# Sequence edits in a minibinder against the KH-like domain of Der

The target was the KH-like domain of Der, a GTPase involved in bacterial ribosome assembly, from Sulfurimonas denitrificans. The site comprised a surface of β-strands, an adjacent helix and the surrounding loops.

Target sequence: QHIKTSELNVVLEKALRRHQLPSMRGQIIRIYYATQYETRPPKIAIVMNKPRGLHFTYRRYLTNKLREAFSFSGTPVLFKAKKRG

Starting binder, with 68 residues and three helices: GIELPTVETPAAHAIAGLAARNFIEALSSEKDTEEDERKMDSAVDNFERMSPVLRRLFFEALDRIRLQ

Structure prediction before any mutation:
């Protein structure tokens, strides 16, 4: 199952608006965009200014939101946080 | 940076495709070399400068590469 990048980013933006990541070391953590780059298991690259801020609890939150929106279940959703340069 | 297209042209498609390919190549590298990090940084920097049209083409190109 492959999620369209545009649809993924709409869901991501809504999820961030409802529950934003806390600041880290005085800096706001920003997520810029995401894309799914594998399907079995689903792996999603998340481009952000501070990849280390994508902690376990927030990854679970995002997984729940993605499962609600795209109605997939079964395998874990894996995230790969990538730094904006 | 360079000036990026704001209208859907063959050049816009080529730019979006190159950016998407560079991003996926850097993302797929297991070694995280300096060149891979530079490709990733370039793709991210270009994204912030993209018009809405170019961002859509970039996202479509990312999906096309993943389907291969």
């Amino acid at each position: 199952q492959h999620i369209k990048t545009s649809e993924l980013n709409v869901v991501l933006e809504k999820a961030l608006r409802r529950h934003q990541l806390p600041s880290m070391r005085g800096q706001i953590i920003r997520i810029y965009y995401a894309t799914q780059y594998e399907t079995r298991p689903p792996k999603i690259a998340i481009v952000m200014n501070k990849p280390r801020g994508l902690h376990f609890t927030y990854r679970r939150y995002l997984t729940n939101k993605l499962r609600e929106a795209f109605s997939f279940s079964g395998t874990p959703v894996l995230f790969k946080a990538k730094k904006r340069g | 940076g360079i000036e990026l297209p704001t209208v859907e042209t063959p050049a816009a498609h080529a730019i979006a495709g190159l950016a998407a390919r560079n991003f996926i190549e850097a993302l797929s590298s297991e070694k995280d070399t300096e060149e891979d990090e530079r490709k990733m940084d370039s793709a991210v920097d270009n994204f912030e400068r993209m018009s809405p049209v170019l961002r859509r083409l970039f996202f479509e190109a990312l999906d096309r590469i993943r389907l291969q």

All structures were predicted, and the effect of each edit was judged by computation rather than measured. Each trial was made from, and compared with, the best design so far, called the template. Edited residues always belong to the binder.

Trial 1. In p.Phe23Trp + p.Glu48Gln + p.Asp63Tyr, each helix received an edit. Phe23 in helix 1 had rested on target Tyr33, Thr35 and Val47, Glu48 in helix 2 had formed a salt bridge with target Arg84, and Asp63 in helix 3 had hydrogen-bonded to target Thr5. The variant ranked far lower and could not be placed reliably on the target. Crowding by larger rings and the loss of both carboxylates may have contributed.

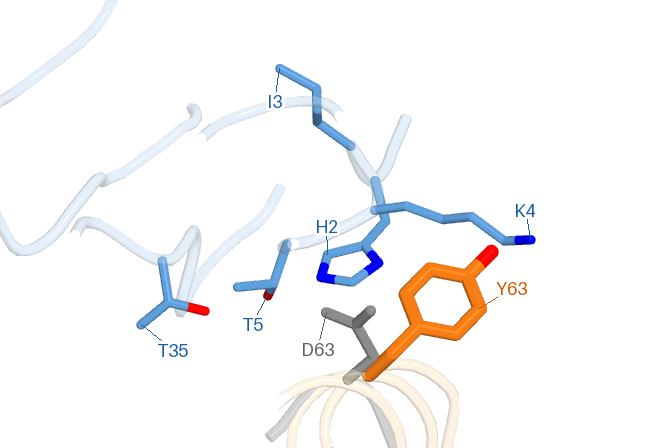
The p.Asp63Tyr edit overlaid on the template pose, with the old side chain gray, the new one orange, and target residues including His2, Lys4 and Thr5 blue. Throughout, dashed lines are the polar contacts of just the one model drawn; some don't hold up in repeat predictions, and the text doesn't count them.

Trial 2. The edits p.Leu27Glu + p.Phe47Glu replaced a helix 1 leucine lying against target Tyr37, Ala45, Lys80 and Lys82, and a helix 2 ring touching target Tyr33. The modelled interaction got weaker, and its geometry became uncertain. Despite the nearby lysines, burying carboxylates on this surface was probably costly.

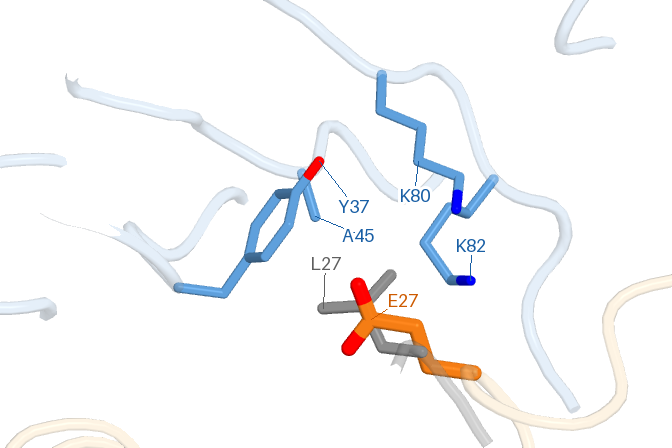
The p.Leu27Glu edit beside target Tyr37, Ala45, Lys80 and Lys82.

Trial 3. Next came p.Ala11Glu + p.Phe23Asp + p.Arg66Ala. Ala11 in helix 1 had no consistent partner, Phe23 had covered the target's strands, and Arg66 in helix 3 had hydrogen-bonded to the backbone of target Tyr37. The variant underperformed in silico, with no dependable placement. A charge beside target Val47 was one plausible cause.

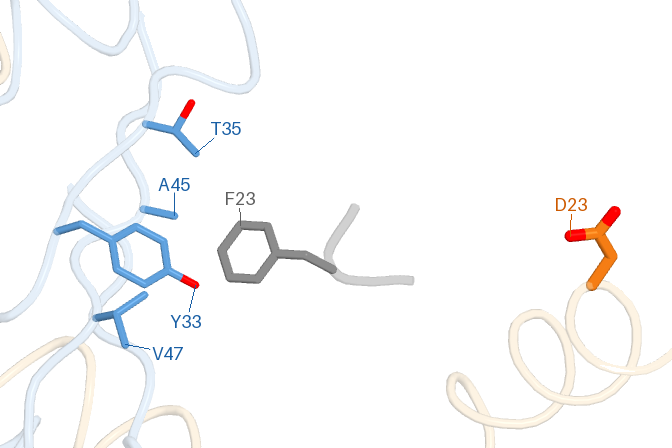
The p.Phe23Asp edit overlaid on the template pose, near target Tyr33, Thr35 and Val47.

Trial 4. Before p.Phe47Met + p.Leu62Pro + p.Leu67Val, Phe47 had contacted target Tyr33, while in helix 3 Leu62 had met target Thr35 and Leu67 had grazed target His2. The result was a predicted loss, with the new contacts unresolved. Proline lacks a backbone amide hydrogen and may have disrupted helix 3.

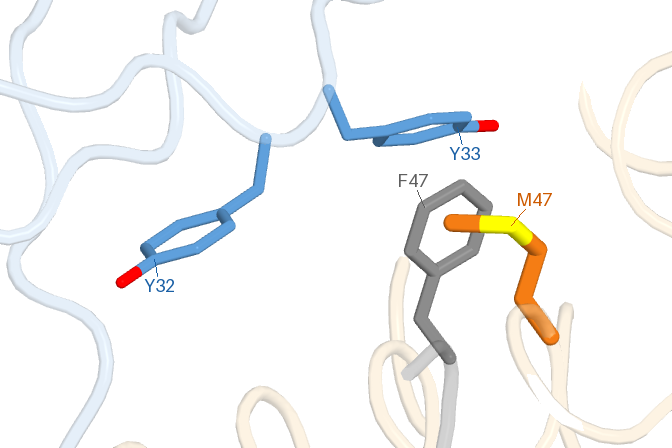
The p.Phe47Met edit beside target Tyr32 and Tyr33.

Trial 5. The combination p.Phe23Gln + p.Glu48Gly + p.Phe58Leu replaced rings that reached target Tyr33 from helices 1 and 3, along with the partner of target Arg84. It was predicted to destabilize the complex. No trustworthy arrangement emerged, but reduced aromatic packing, a missing salt bridge and glycine's flexibility were all possible reasons.

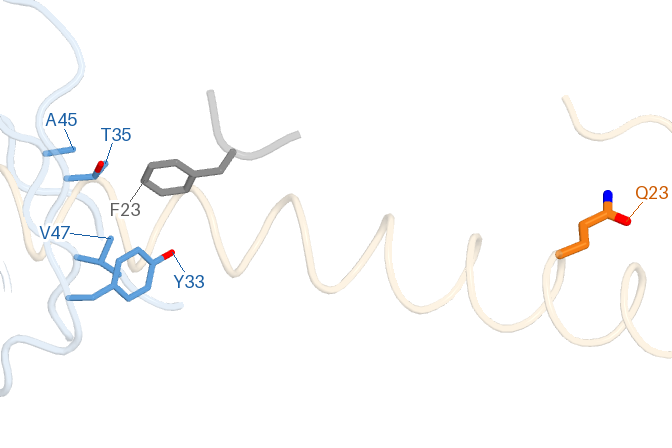
The p.Phe23Gln edit overlaid on the template pose, near target Tyr33, Thr35 and Val47.

Trial 6. In p.Ala43Met + p.Leu62Arg, longer side chains replaced a helix 2 alanine that brushed target Tyr33 and the leucine on target Thr35. The variant ranked lower, and its position was uncertain. Either replacement may have lacked room, and arginine also brought charge to a packing position.

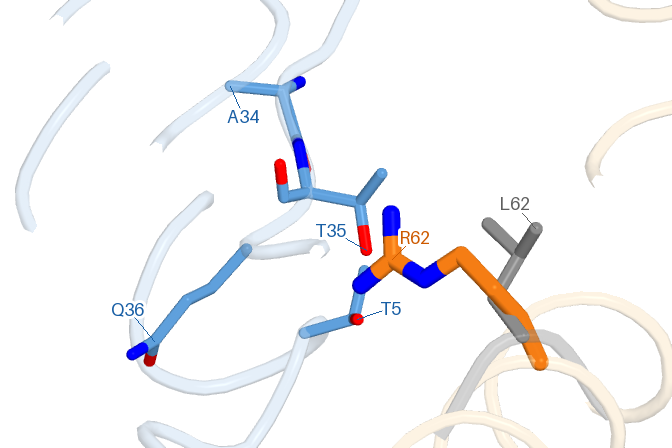
The p.Leu62Arg edit overlaid on the template pose, near target Thr5, Thr35 and Gln36.

Trial 7. The edits were p.Leu27Pro + p.Ala43Leu + p.Leu67Pro. Besides its side-chain packing, Leu27 had hydrogen-bonded through its backbone to target Lys80, whereas Ala43 and Leu67 had made only glancing contacts. A predicted loss followed, without a credible binding geometry. The prolines could have distorted helices 1 and 3.

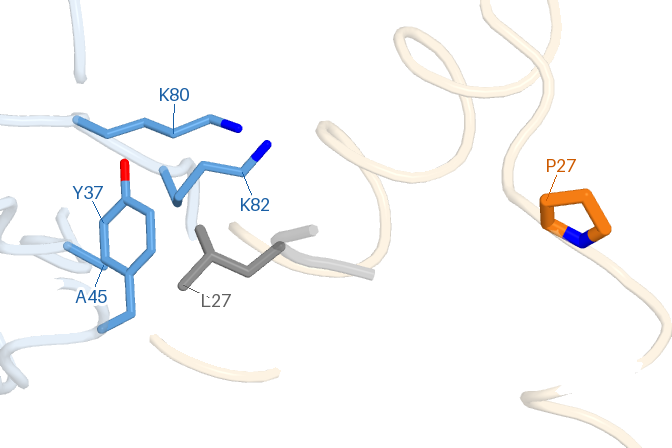
The p.Leu27Pro edit overlaid on the template pose, near target Tyr37, Ala45, Lys80 and Lys82.

Trial 8. In p.Val44Ser + p.Glu48Asp + p.Phe59Asn, each side chain became smaller. Val44 in helix 2 had touched target Val47 and Arg84, Glu48 had paired with that arginine, and Phe59 in helix 3 had lain against target Thr5, Asn9 and Tyr33. The modelled interaction weakened. The new contacts could not be established, although lost hydrophobic packing was a likely contributor.

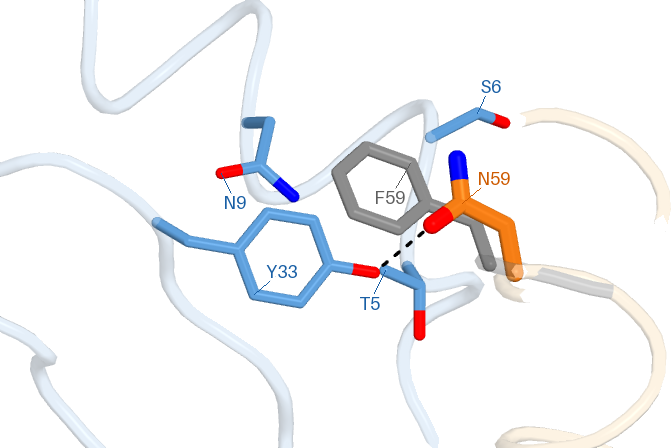
The p.Phe59Asn edit beside target Thr5, Ser6, Asn9 and Tyr33.

Trial 9. The set p.Phe23Asp + p.Glu48Lys + p.Arg66Lys changed the ring on the target's strands and the polar partners of target Arg84 and Tyr37. It underperformed in silico and gave no reliable orientation. Asp23 may have been hard to bury, and Lys48 may have repelled target Arg84.

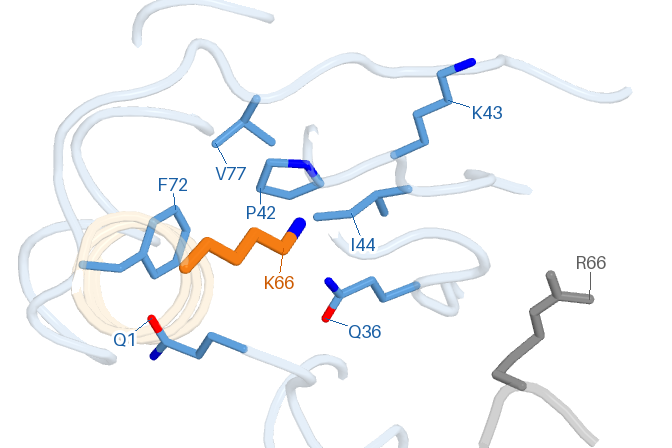
The p.Arg66Lys edit overlaid on the template pose, with target residues including Gln36, Pro42 and Lys43.

Trial 10. Before p.Asp41Tyr + p.Phe59Thr + p.Arg66Ile, Asp41 in helix 2 had touched target Gly85, Phe59 had spanned the target's helix and Tyr33, and Arg66 had engaged target Tyr37. The variant ranked lower, with an ill-defined interface. Losing the ring, or adding β-branched residues to helix 3, might explain this.

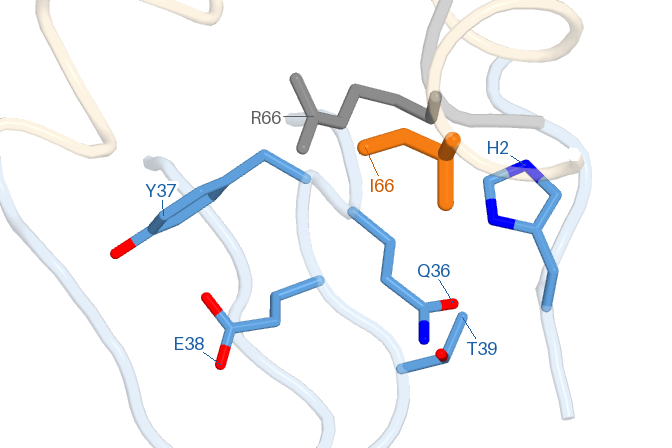
The p.Arg66Ile edit beside target His2, Gln36, Tyr37 and Glu38.

Trial 11. The single edit p.Phe23Tyr added a hydroxyl to the ring contacting target Tyr33, Thr35 and Val47. It was predicted to destabilize the complex, so the starting design remained the template. The placement was too uncertain to show why, but the hydroxyl may have lacked space or a hydrogen-bond partner.

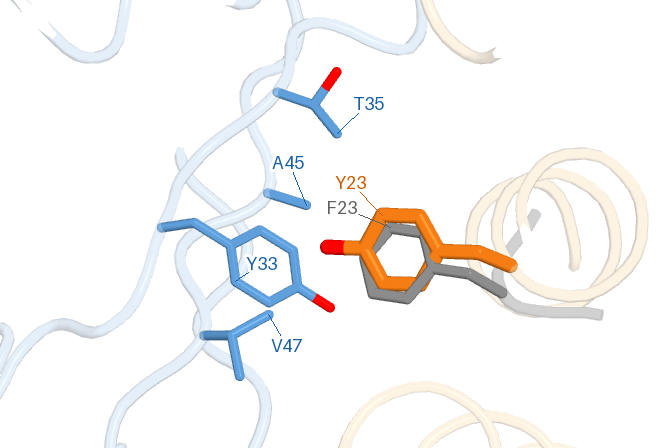
The p.Phe23Tyr edit beside target Tyr33, Thr35, Ala45 and Val47.

Trial 12. The pair p.Ser28Arg + p.Arg66Ala replaced a helix 1 serine with no lasting contact and the arginine that lay against target Tyr37 and bonded to its backbone. The predicted gain was large, and the variant became the template. Arg28 now hydrogen-bonded to that backbone and formed a salt bridge with target Glu38. Binder Ala66 still touched Tyr37, joined by Ile24, and Asp63 gained a hydrogen bond to target His2. Arginine seemed better placed at position 28, although neither edit was tested alone.

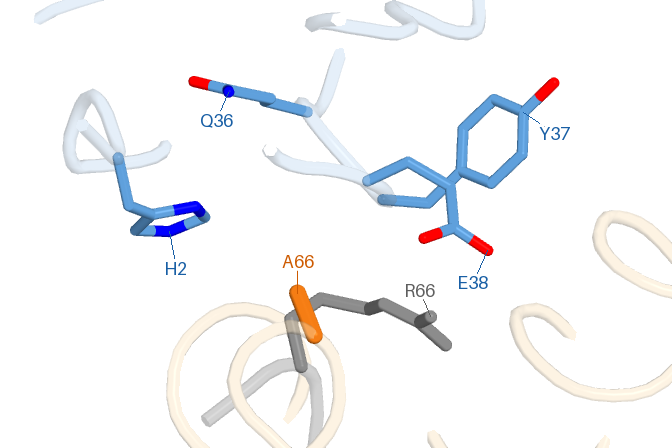
The p.Arg66Ala edit beside target His2, Gln36, Tyr37 and Glu38.

Trial 13. The edits p.Phe23Tyr + p.Val44Leu + p.Leu62Asn altered residues that together covered target Tyr33, Thr35, Val47 and Arg84. The modelled interaction got much weaker, and no convincing arrangement was found. Tyr23 had already ranked lower alone, and extra bulk at position 44 or polarity at position 62 may have compounded the effect.

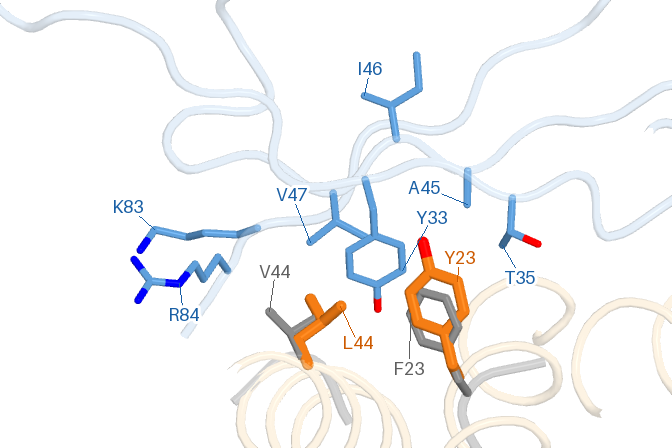
The p.Phe23Tyr + p.Val44Leu edits overlaid on the template pose, near target Tyr33, Thr35, Val47 and Arg84.

Trial 14. With p.Phe23Thr, a small polar residue replaced the ring on target Tyr33, Thr35 and Val47. The variant outperformed the template in silico and was carried forward. Thr23 only skimmed Tyr33, and the binder shifted. Its Asp32 formed a salt bridge with target Lys80, Met40 moved from target Lys82 to Lys80, and Asp41 hydrogen-bonded to the backbone of target Lys83. Binder Leu27 lost its bond to Lys80 and its contact with Lys82. A compact, uncharged residue perhaps let the binder settle more favorably. The earlier aspartate and glutamine had come with other edits, which prevented a direct comparison.

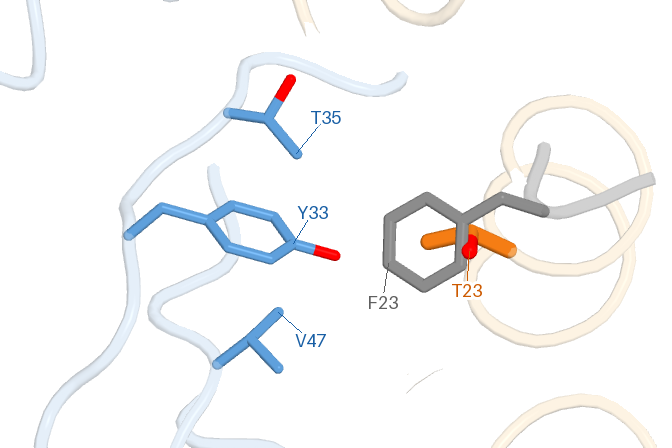
The p.Phe23Thr edit beside target Tyr33, Thr35 and Val47.

Trial 15. All of p.Glu37Lys + p.Asn46Leu + p.Phe47Trp lay in helix 2. Glu37 had formed a salt bridge with target Lys83, Asn46 had no persistent partner, and Phe47 had rested on target Tyr32 and Tyr33. The variant ranked higher and became the template. Trp47 kept both contacts and hydrogen-bonded to the Tyr32 backbone, Lys37 touched target Gly85, and Leu46 still lacked a partner. Binder Thr23 now hydrogen-bonded to target Tyr33. Leu27 regained its backbone bond to target Lys80 but stopped packing against it, Asp32 lost its bridge to that lysine, and Arg28 lost its packing against target Tyr37. The indole NH, absent from phenylalanine, plausibly helped, but its contribution was not isolated.

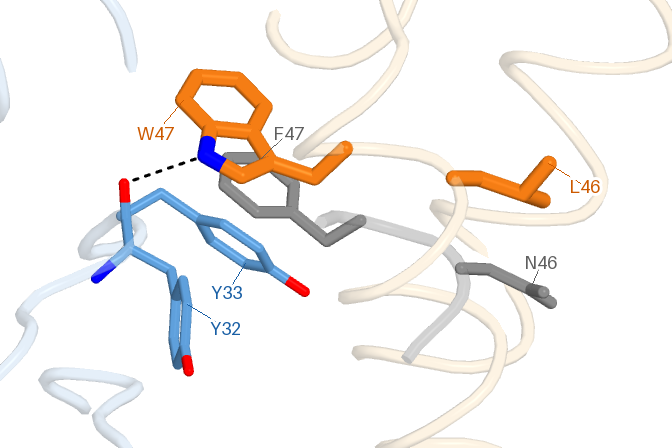
The p.Phe47Trp + p.Asn46Leu edits with target Tyr32 and Tyr33.

Trial 16. The edit p.Phe59Tyr added a hydroxyl to the ring against target Thr5, Ser6, Asn9 and Tyr33. The modelled interaction was essentially unchanged, and the template was retained. Tyr59 kept the contacts with the target's helix but left Tyr33, and binder Trp47 lost its hydrogen bond to target Tyr32. The polar helix surface apparently tolerated the hydroxyl, although the contacts did not explain why these losses mattered so little.

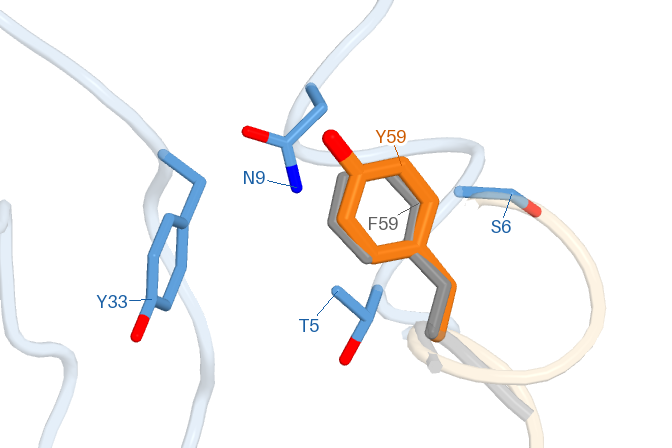
The p.Phe59Tyr edit beside target Thr5, Ser6, Asn9 and Tyr33.

The best design was that of trial 15, which ranked far above the start and carried p.Phe23Thr + p.Ser28Arg + p.Glu37Lys + p.Asn46Leu + p.Phe47Trp + p.Arg66Ala. Its interface was predicted with confidence.

Final sequence: GIELPTVETPAAHAIAGLAARNTIEALRSEKDTEEDKRKMDSAVDLWERMSPVLRRLFFEALDRIALQ

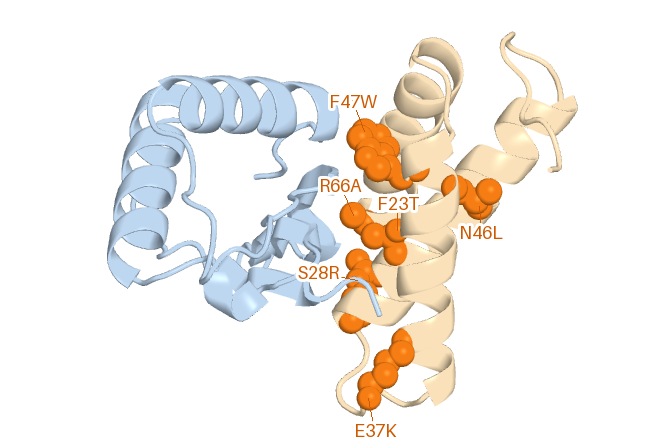
The final complex, with the target pale blue, the binder pale orange and side chains that differ from the start as orange spheres.

For this target, the predictions favored a hydrophobic core of contacts bordered by complementary polar groups. Aromatic binder residues Trp47, Phe58 and Phe59 surrounded target Tyr33, with tyrosine also tolerated at position 59. Nonpolar Ile24, Leu27, Met40, Val44 and Leu62 covered the neighboring strand surface. At position 23, small, neutral threonine was preferred to phenylalanine, and phenylalanine to tyrosine.

At the edges, the favored design used Arg28 to reach the backbone of target Tyr37, with a small alanine at position 66. Acidic binder residues met the target's basic ones: Asp32 paired with Lys82, Asp41 with Arg84, and Glu48 with Arg30 and Arg84. Binder Asp63 hydrogen-bonded to target His2 and Thr5.

The predictions disfavored prolines in the helices, charged or small polar residues at positions 27, 44, 47, 59 and 62, and replacement of Glu48 or Asp63. These cautions all came from combined edits, so they were less certain than the preferences tested singly at position 23.